The target was a superoxide dismutase family protein from Polymorphobacter multimanifer.

Target sequence: MRALLPLLLVLSGCAADRATSLGKVGGEAPRLVLTTPLVATNGATIGEAVLTEVASVDRIFIRAKGLPAGRHPVTIHAVARCSGDGFADAGAELPGVLPPIEAESDGRADLFADLPAPRLRGAADARLDADGMALIVRVAGQPIGCAAFRAR

Starting minibinder sequence: QKFYYVLLKVNPKDREKVRRELDEKDSESMEIFTMDEPDGLSILIIDRGDNGEEVMRFFREIHKKYGAFIEIYELEEN

In silico complex, binder last:
């Protein structure tokens, strides 16, 4: 008797790695595109940004720490580079509106939003295969945080 | 660390109750982001503390408590 049948049954287990389901929700399976640090001007990590894709929409989640309480603007920039004075190497601000990042009194700040077009991945107009993009957080007009979205 | 993306459908009048329970679980070892959807919530969990059993237990309780339909995806890192 050969062990091939038990081995084949083990391979069927790989097909069940999609999800745990407690009732039917429907919709497209999400996937992780990338994670990247949110860095301060001195290079220190002050948070993390997570990019996912759900139903062909790029969705971003950012959590930062050490921000003053309140709503702080976040801008989209043409180049995935968080260097230079005030993150100048991120290049020109692109069109597109993100909600502000909201900081609590303890300094924790969250942002989650669907990114506007153009998309970071997937379509012919995707930016990840070129210069990528950066997000810059400003507090009182000063650039204080940057996340660079680059494939590889 | 591990990433869970959770799709949740729930009666609209219970959505904020579920959000509050998620907010109570949010911590440095298990960061939870909750985004509104028309018929429920989308949830990202960044699990830094090997809390997979707690994640599954929590959503089973939410399912029982509110009759929510829940799909939990463990995302693969690139």
């Amino acid at each position: 008797m050969r062990a091939l049948l038990p081995l084949l049954l083990v391979l069927s287990g790989c097909a069940a790695d999609r999800a745990t389901s407690l009732g039917k929700v429907g919709g497209e399976a999400p996937r992780l595109v990338l994670t990247t640090p949110l860095v301060a001007t001195n290079g220190a990590t002050i948070g993390e940004a997570v990019l996912t894709e759900v139903a062909s929409v790029d969705r971003i989640f950012i959590r930062a720490k050490g921000l003053p309480a309140g709503r702080h603007p976040v801008t989209i920039h043409a180049v995935a580079r968080c260097s230079g004075d005030g993150f100048a190497d991120a290049g020109a601000e692109l069109p597109g509106v993100l909600p502000p990042i909201e900081a609590e009194s303890d300094g924790r700040a969250d942002l989650f939003a669907d990114l506007p077009a153009p998309r970071l991945r997937g379509a012919a107009d995707a930016r990840l295969d070129a210069d990528g993009m950066a997000l810059i957080v400003r507090v009182a007009g000063q650039p204080i945080g940057c996340a660079a979205f680059r494939a590889r | 660390q591990k990433f869970y993306y959770v799709l949740l459908k729930v009666n609209p009048k219970d959505r904020e109750k579920v959000r509050r329970e998620l907010d109570e679980k949010d911590s440095e070892s298990m960061e939870i982001f909750t985004m509104d959807e028309p018929d429920g919530l989308s949830i990202l969990i960044i699990d830094r503390g090997d809390n997979g059993e707690e994640v599954m237990r929590f959503f089973r309780e939410i399912h029982k408590k509110y009759g929510a339909f829940i799909e939990i995806y463990e995302l693969e890192e690139n």

All structures and outcomes described here were computed, by predicting each complex and assessing its interface, and none was measured.

The first trial made T34S in the binder's second strand, where the threonine only grazed target F112. The mutant underperformed the starting design in silico. Serine grazed F112 in the same way, while binder F33 picked up target D110 and binder M35 lost target A113. Threonine's branched side chain favors a strand more than serine's does, so the cost may have come from looser support for its neighbors. The starting design remained the template for further mutations.

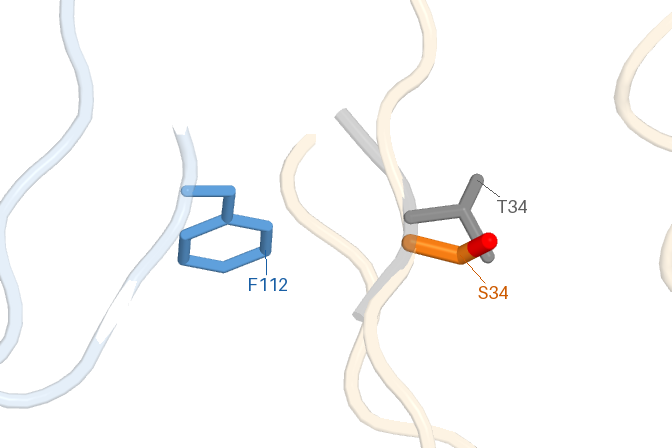
Binder mutation T34S beside target F112, with the old side chain in gray, the new one in orange and target residues in blue. These views use one predicted model apiece and draw its polar contacts as dashes; the description keeps to bonds found in a majority of the models.

Next came F33I/I72H. Binder F33, in the second strand, lay against target F61, I62 and R63, while I72, in the fourth, made a backbone hydrogen bond with target T20. This pair underperformed by a wide margin, and the prediction could not place the binder with confidence, so there were no new contacts to interpret. Losing a broad aromatic surface could have been responsible, as could putting a polar ring in a hydrophobic strand position, but the trial did not separate the two.

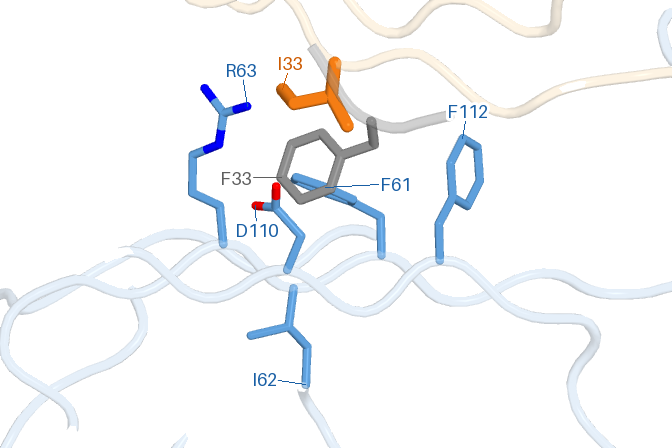
Binder mutation F33I, with target F61, I62, R63, D110 and F112.

G40R/F69K altered the binder's third and fourth strands. G40 had no consistent contact with the target, and F69 rested on target G23 and K24. The double mutant outperformed the template in silico. R40 reached target V25 and hydrogen-bonded to the backbone of G26, while K69 kept the contacts the phenylalanine had made. Binder E71 also gained a hydrogen bond to G26, and binder F3 and L75 shifted onto target V33. A loop with exposed backbone suits long polar side chains, so a better hold on this one was a plausible explanation, although neither mutation was tested alone. Both were carried forward in the new template.

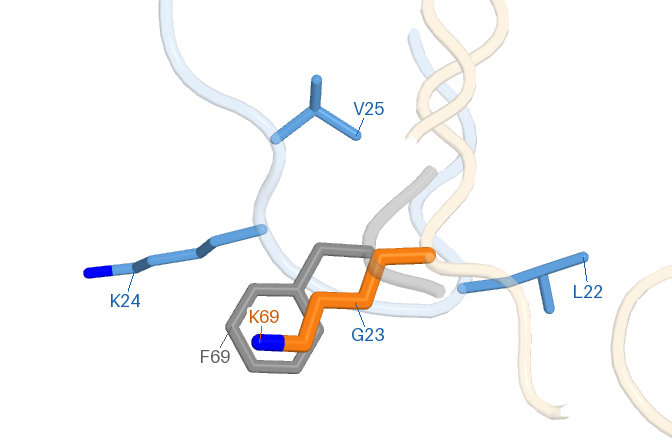
Binder mutation F69K, with target L22, G23, K24 and V25.

T34V/M35R returned to the second strand, where binder T34 brushed target F112 and M35 lay across target R59, F112 and A113. The result was about level with the template, which was kept. Valine, branched like threonine, made the same slight contact. R35 stayed on F112 and formed a salt bridge with target D114, but it gave up A113 and brought its positive charge close to R59. These gains and losses may have offset one another, or the valine may have masked a cost of the arginine.

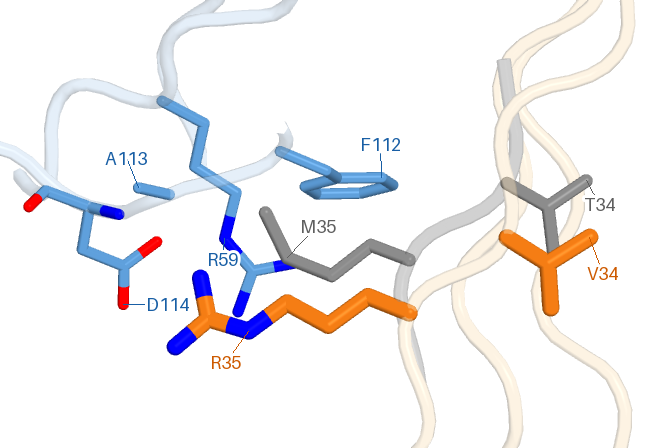
Binder mutations T34V and M35R, with target R59, F112, A113 and D114.

In E37R/E71G, two binder glutamates were replaced. E37, in the second strand, formed a salt bridge with target R59. E71, in the fourth, packed against target V25 and hydrogen-bonded to the backbone of V25 and G26. In silico, the mutant underperformed badly. R37 found target D114 but now faced R59 with a like charge, and G71 made only glancing contact with target T20 and V25. Binder R40 also came off V25. Reversing a complementary charge and loosening the hold on the loop were both likely costs, and glycine may have weakened the strand as well.

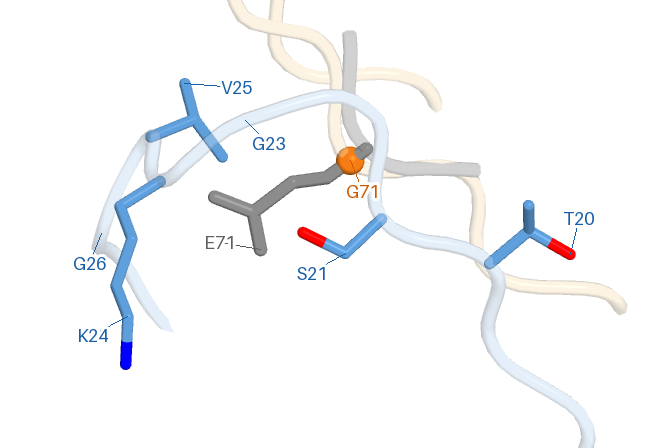
Binder mutation E71G, with target T20, S21 and G23 through G26.

K2N changed a residue at the start of the binder's first strand that had no lasting contact with the target. It neither outperformed nor underperformed the template and was not kept. Asparagine made no lasting contact either, as expected for a position that contributed little to the interface. Binder L7 gained a contact with target G27, to no evident benefit.

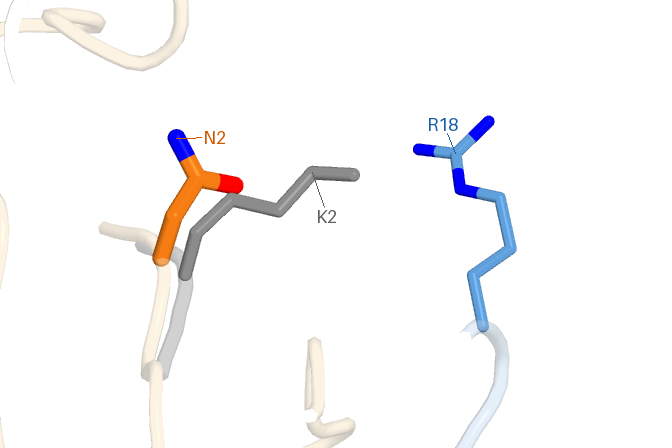
Binder mutation K2N, with target R18.

E77D shortened an acidic side chain in the binder's C-terminal tail, which lightly touched target V33 and T35. Performance in silico was essentially unchanged, and the template stood. The aspartate still brushed V33 but no longer reached T35. With the charge preserved and so little contact at stake, the exact length probably mattered little.

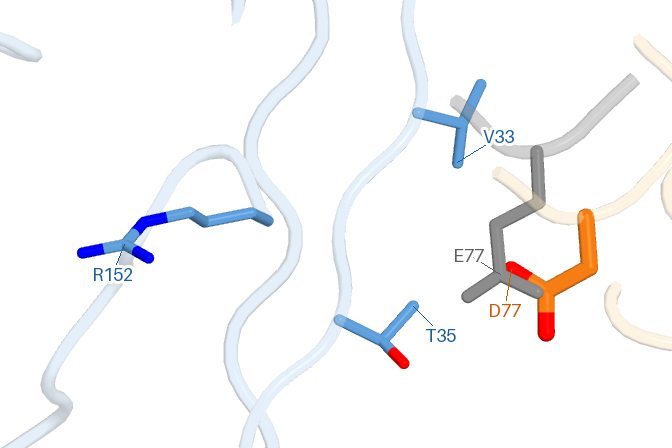
Binder mutation E77D, with target V33, T35 and R152.

E76D/E77D paired that mutation with a shortening of its neighbor, E76, which skimmed target C14 and V33. This variant also matched the template without displacing it. D76 had no persistent target contact, and D77 lightly touched V33 and T35. The tail appeared to tolerate either acidic residue at these positions.

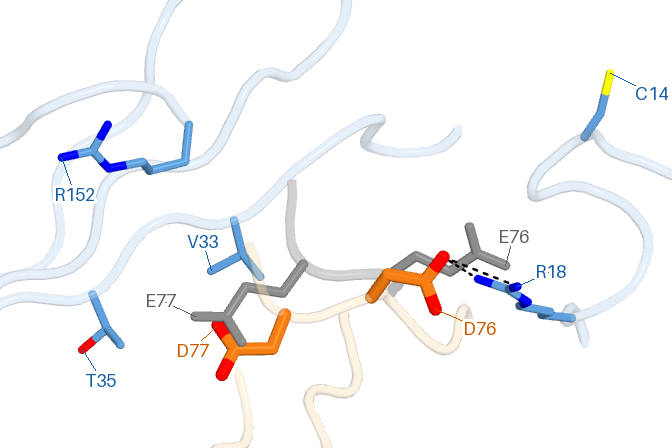
Binder mutations E76D and E77D, with target C14, R18, V33, T35 and R152.

The following trial combined M35L, at the methionine spanning target R59, F112 and A113, with H63D, at a histidine in the binder's second helix that leaned on target L22. Together they underperformed the template in silico. L35 retained R59 and F112 but missed A113. D63 still touched L22, although binder R60 no longer did, and binder Y5 lost target F61. Leucine's shorter reach and a carboxylate next to a hydrophobic target residue were both reasonable suspects, and neither was isolated.

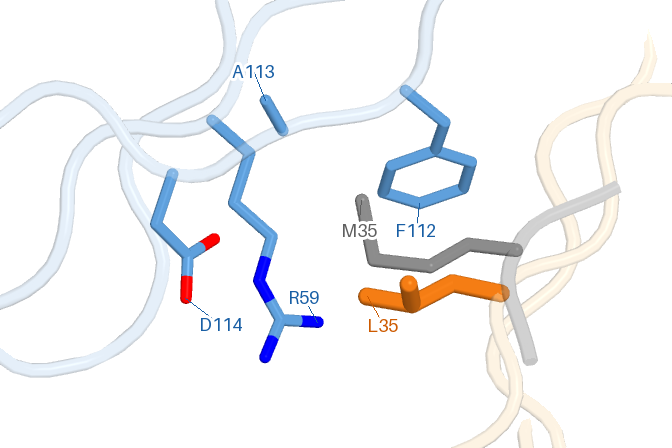
Binder mutation M35L, with target R59, F112, A113 and D114.

I32Y put an aromatic ring at a second-strand position whose link to the target was a backbone hydrogen bond with R63. The prediction came out about even with the template, so the isoleucine stayed. Tyrosine preserved the hydrogen bond and added no contact of its own. Its side chain apparently pointed away from the target, and another large residue comfortable in a strand could serve equally well.

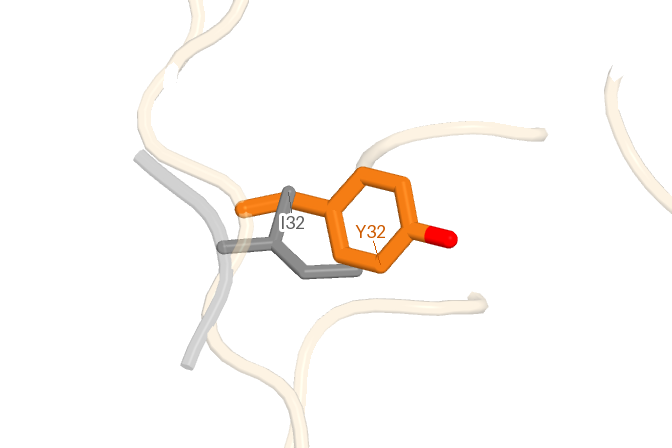
Binder mutation I32Y, with no target residue near enough to be drawn.

L44M/M56L swapped two hydrophobic residues. Binder L44, in the third strand, sat on target V50 and F61, and M56, in the second helix, just reached target T20. There was no appreciable change in silico, and the pair was not adopted. M44 kept F61 and exchanged V50 for target T52, while L56 settled more closely against T20. Both sites kept their nonpolar character, which probably explained the tolerance.

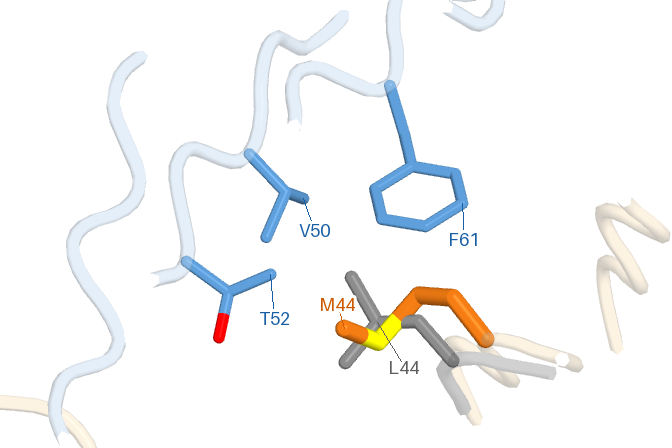
Binder mutation L44M, with target V50, T52 and F61.

I32D/M35Y changed both the binder isoleucine whose backbone bonded to target R63 and the methionine lying on target R59, F112 and A113. The design underperformed severely in silico, and the binder shifted on the target. D32 lost the backbone bond, Y35 only grazed target V54 and R59, and binder Y5 lost both F61 and its hydrogen bond to R59. New contacts from binder F3 and N78 did not compensate. Aspartate is a poor strand former and may have disturbed the binder's edge, while a rigid tyrosine may not have fitted where methionine did. Either could have moved the pose.

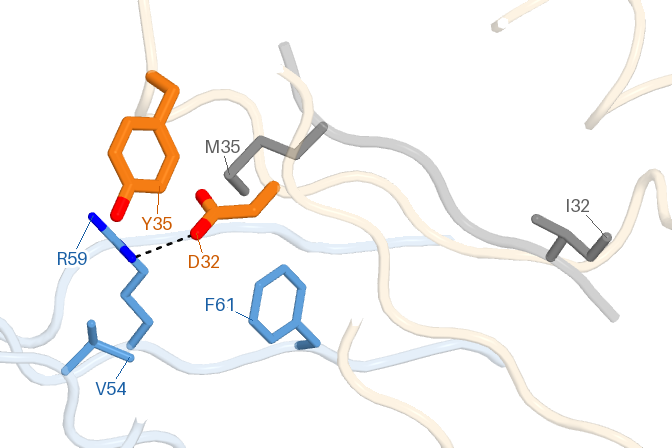
Binder mutations I32D and M35Y, with the old binder laid onto the new pose, and target V54, R59 and F61.

I46E introduced a charge into the binder's third strand, where the isoleucine made only marginal contact with target E48 and V50. It outperformed the template in silico. The contacts did not readily explain this, since E46 sat near the like charge of target E48. The one gain elsewhere was a hydrogen bond from binder K9 to the backbone of target V25, which might have reflected a small adjustment in seating. I46E joined G40R/F69K in the template.

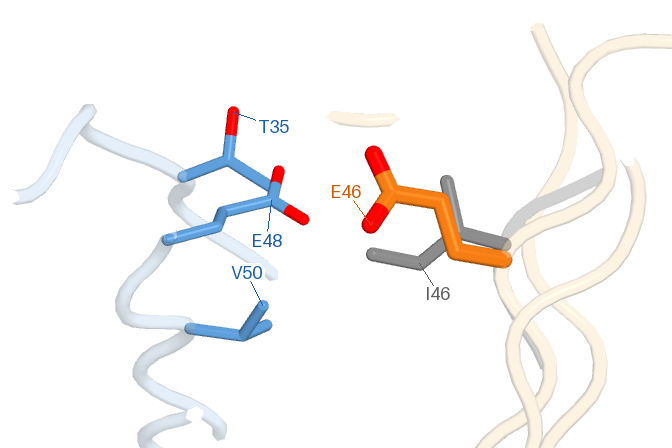
Binder mutation I46E, with target T35, E48 and V50.

L8M altered a first-strand residue of the binder that scarcely touched target V25. This mutant underperformed the updated template. Methionine touched V25 just as lightly, but contacts moved elsewhere: binder F3 and L75 left target V33, L75 turned to target R31 and L32, and binder N78 lost L32. The leucine may have mattered mainly for the binder's own packing, which in turn positioned the two ends of the chain.

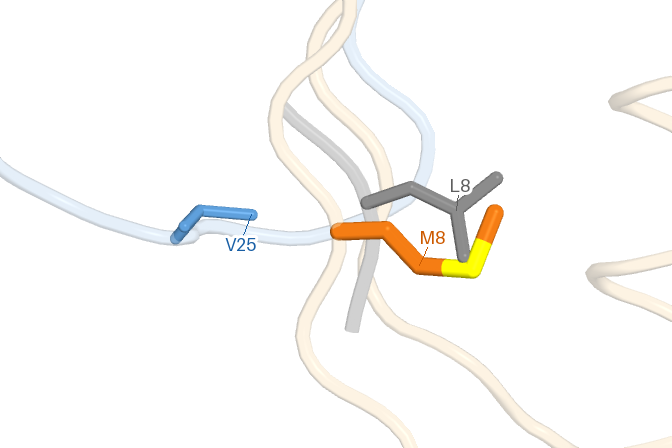
Binder mutation L8M, with target V25.

Y5W enlarged an aromatic residue in the binder's first strand. The tyrosine packed against target P30, V54 and F61 and hydrogen-bonded to target R59. In silico, tryptophan underperformed it. W5 kept P30 and F61, added target A29 and bonded to the backbone of target E28, but it gave up V54 and R59, and binder K9 lost its hydrogen bond to V25. Tyrosine seemed the better match because its ring covered the hydrophobic patch while its hydroxyl could reach the arginine.

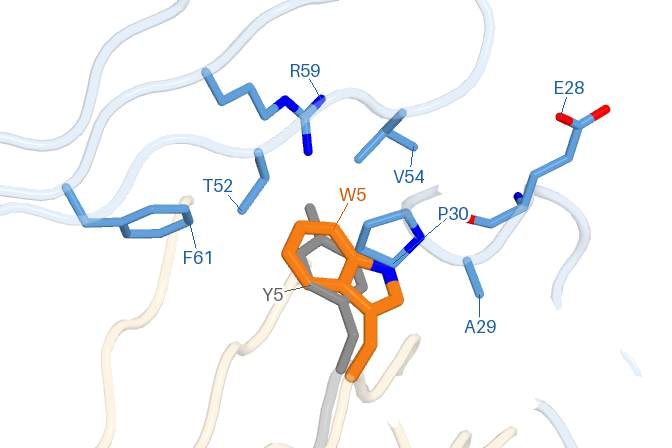
Binder mutation Y5W, with target E28, A29, P30, T52, V54, R59 and F61.

M35R was then tried alone, again replacing the binder methionine that rested on target R59, F112 and A113. It underperformed the template by a large margin. As before, R35 touched F112 and paired with target D114 while sitting close to the positive charge of R59. Those contacts could not explain why the earlier T34V/M35R had been neutral. That variant had V34 and lacked E46, so the cost of arginine apparently depended on its surroundings, and the salt bridge was no assurance of a benefit.

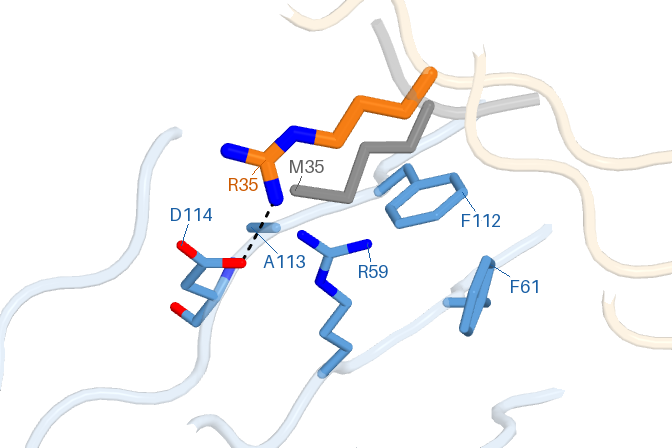
Binder mutation M35R, with target R59, F61, F112, A113 and D114.

The best design overall was therefore G40R/F69K/I46E, which far outperformed the starting design in silico and had a confidently predicted interface.

Final sequence: QKFYYVLLKVNPKDREKVRRELDEKDSESMEIFTMDEPDRLSILIEDRGDNGEEVMRFFREIHKKYGAKIEIYELEEN

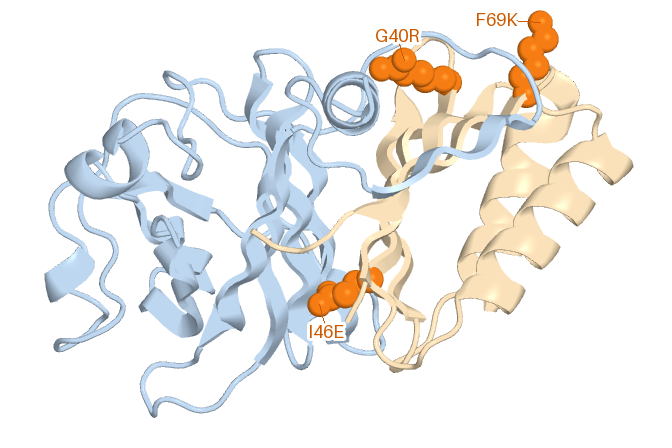
The final complex, with the target in pale blue, the binder in pale orange and the side chains that differ from the start as orange spheres.

The predictions favored a binder that combined backbone pairing with a well-fitted hydrophobic surface. Binder I70, I72 and E74 paired with the target backbone from D17 to L22, N78 with target V33, and I32 with target R63, where isoleucine or tyrosine served. Around target F61, the favored side chains were tyrosine at binder position 5, phenylalanine at 33 and leucine or methionine at 44, with methionine at 35 extending to target F112 and A113. Long polar residues at binder positions 9, 40 and 71 held the backbone of the target's V25–G26 loop. Binder E37 complemented target R59, binder D26 met target R63 and R108, and binder R48 met target E48, although these pairs were not tested individually. Glutamate was preferred to isoleucine at binder position 46, for reasons that remained unclear.

The predictions argued against tryptophan at binder position 5, methionine at 8 and serine at 34. They also generally disfavored positive charges next to target R59 and, on the evidence of paired mutations only, aspartate or glycine in the strands that met the target. Binder positions 2, 76 and 77 accepted the modest changes tried, with no predicted gain.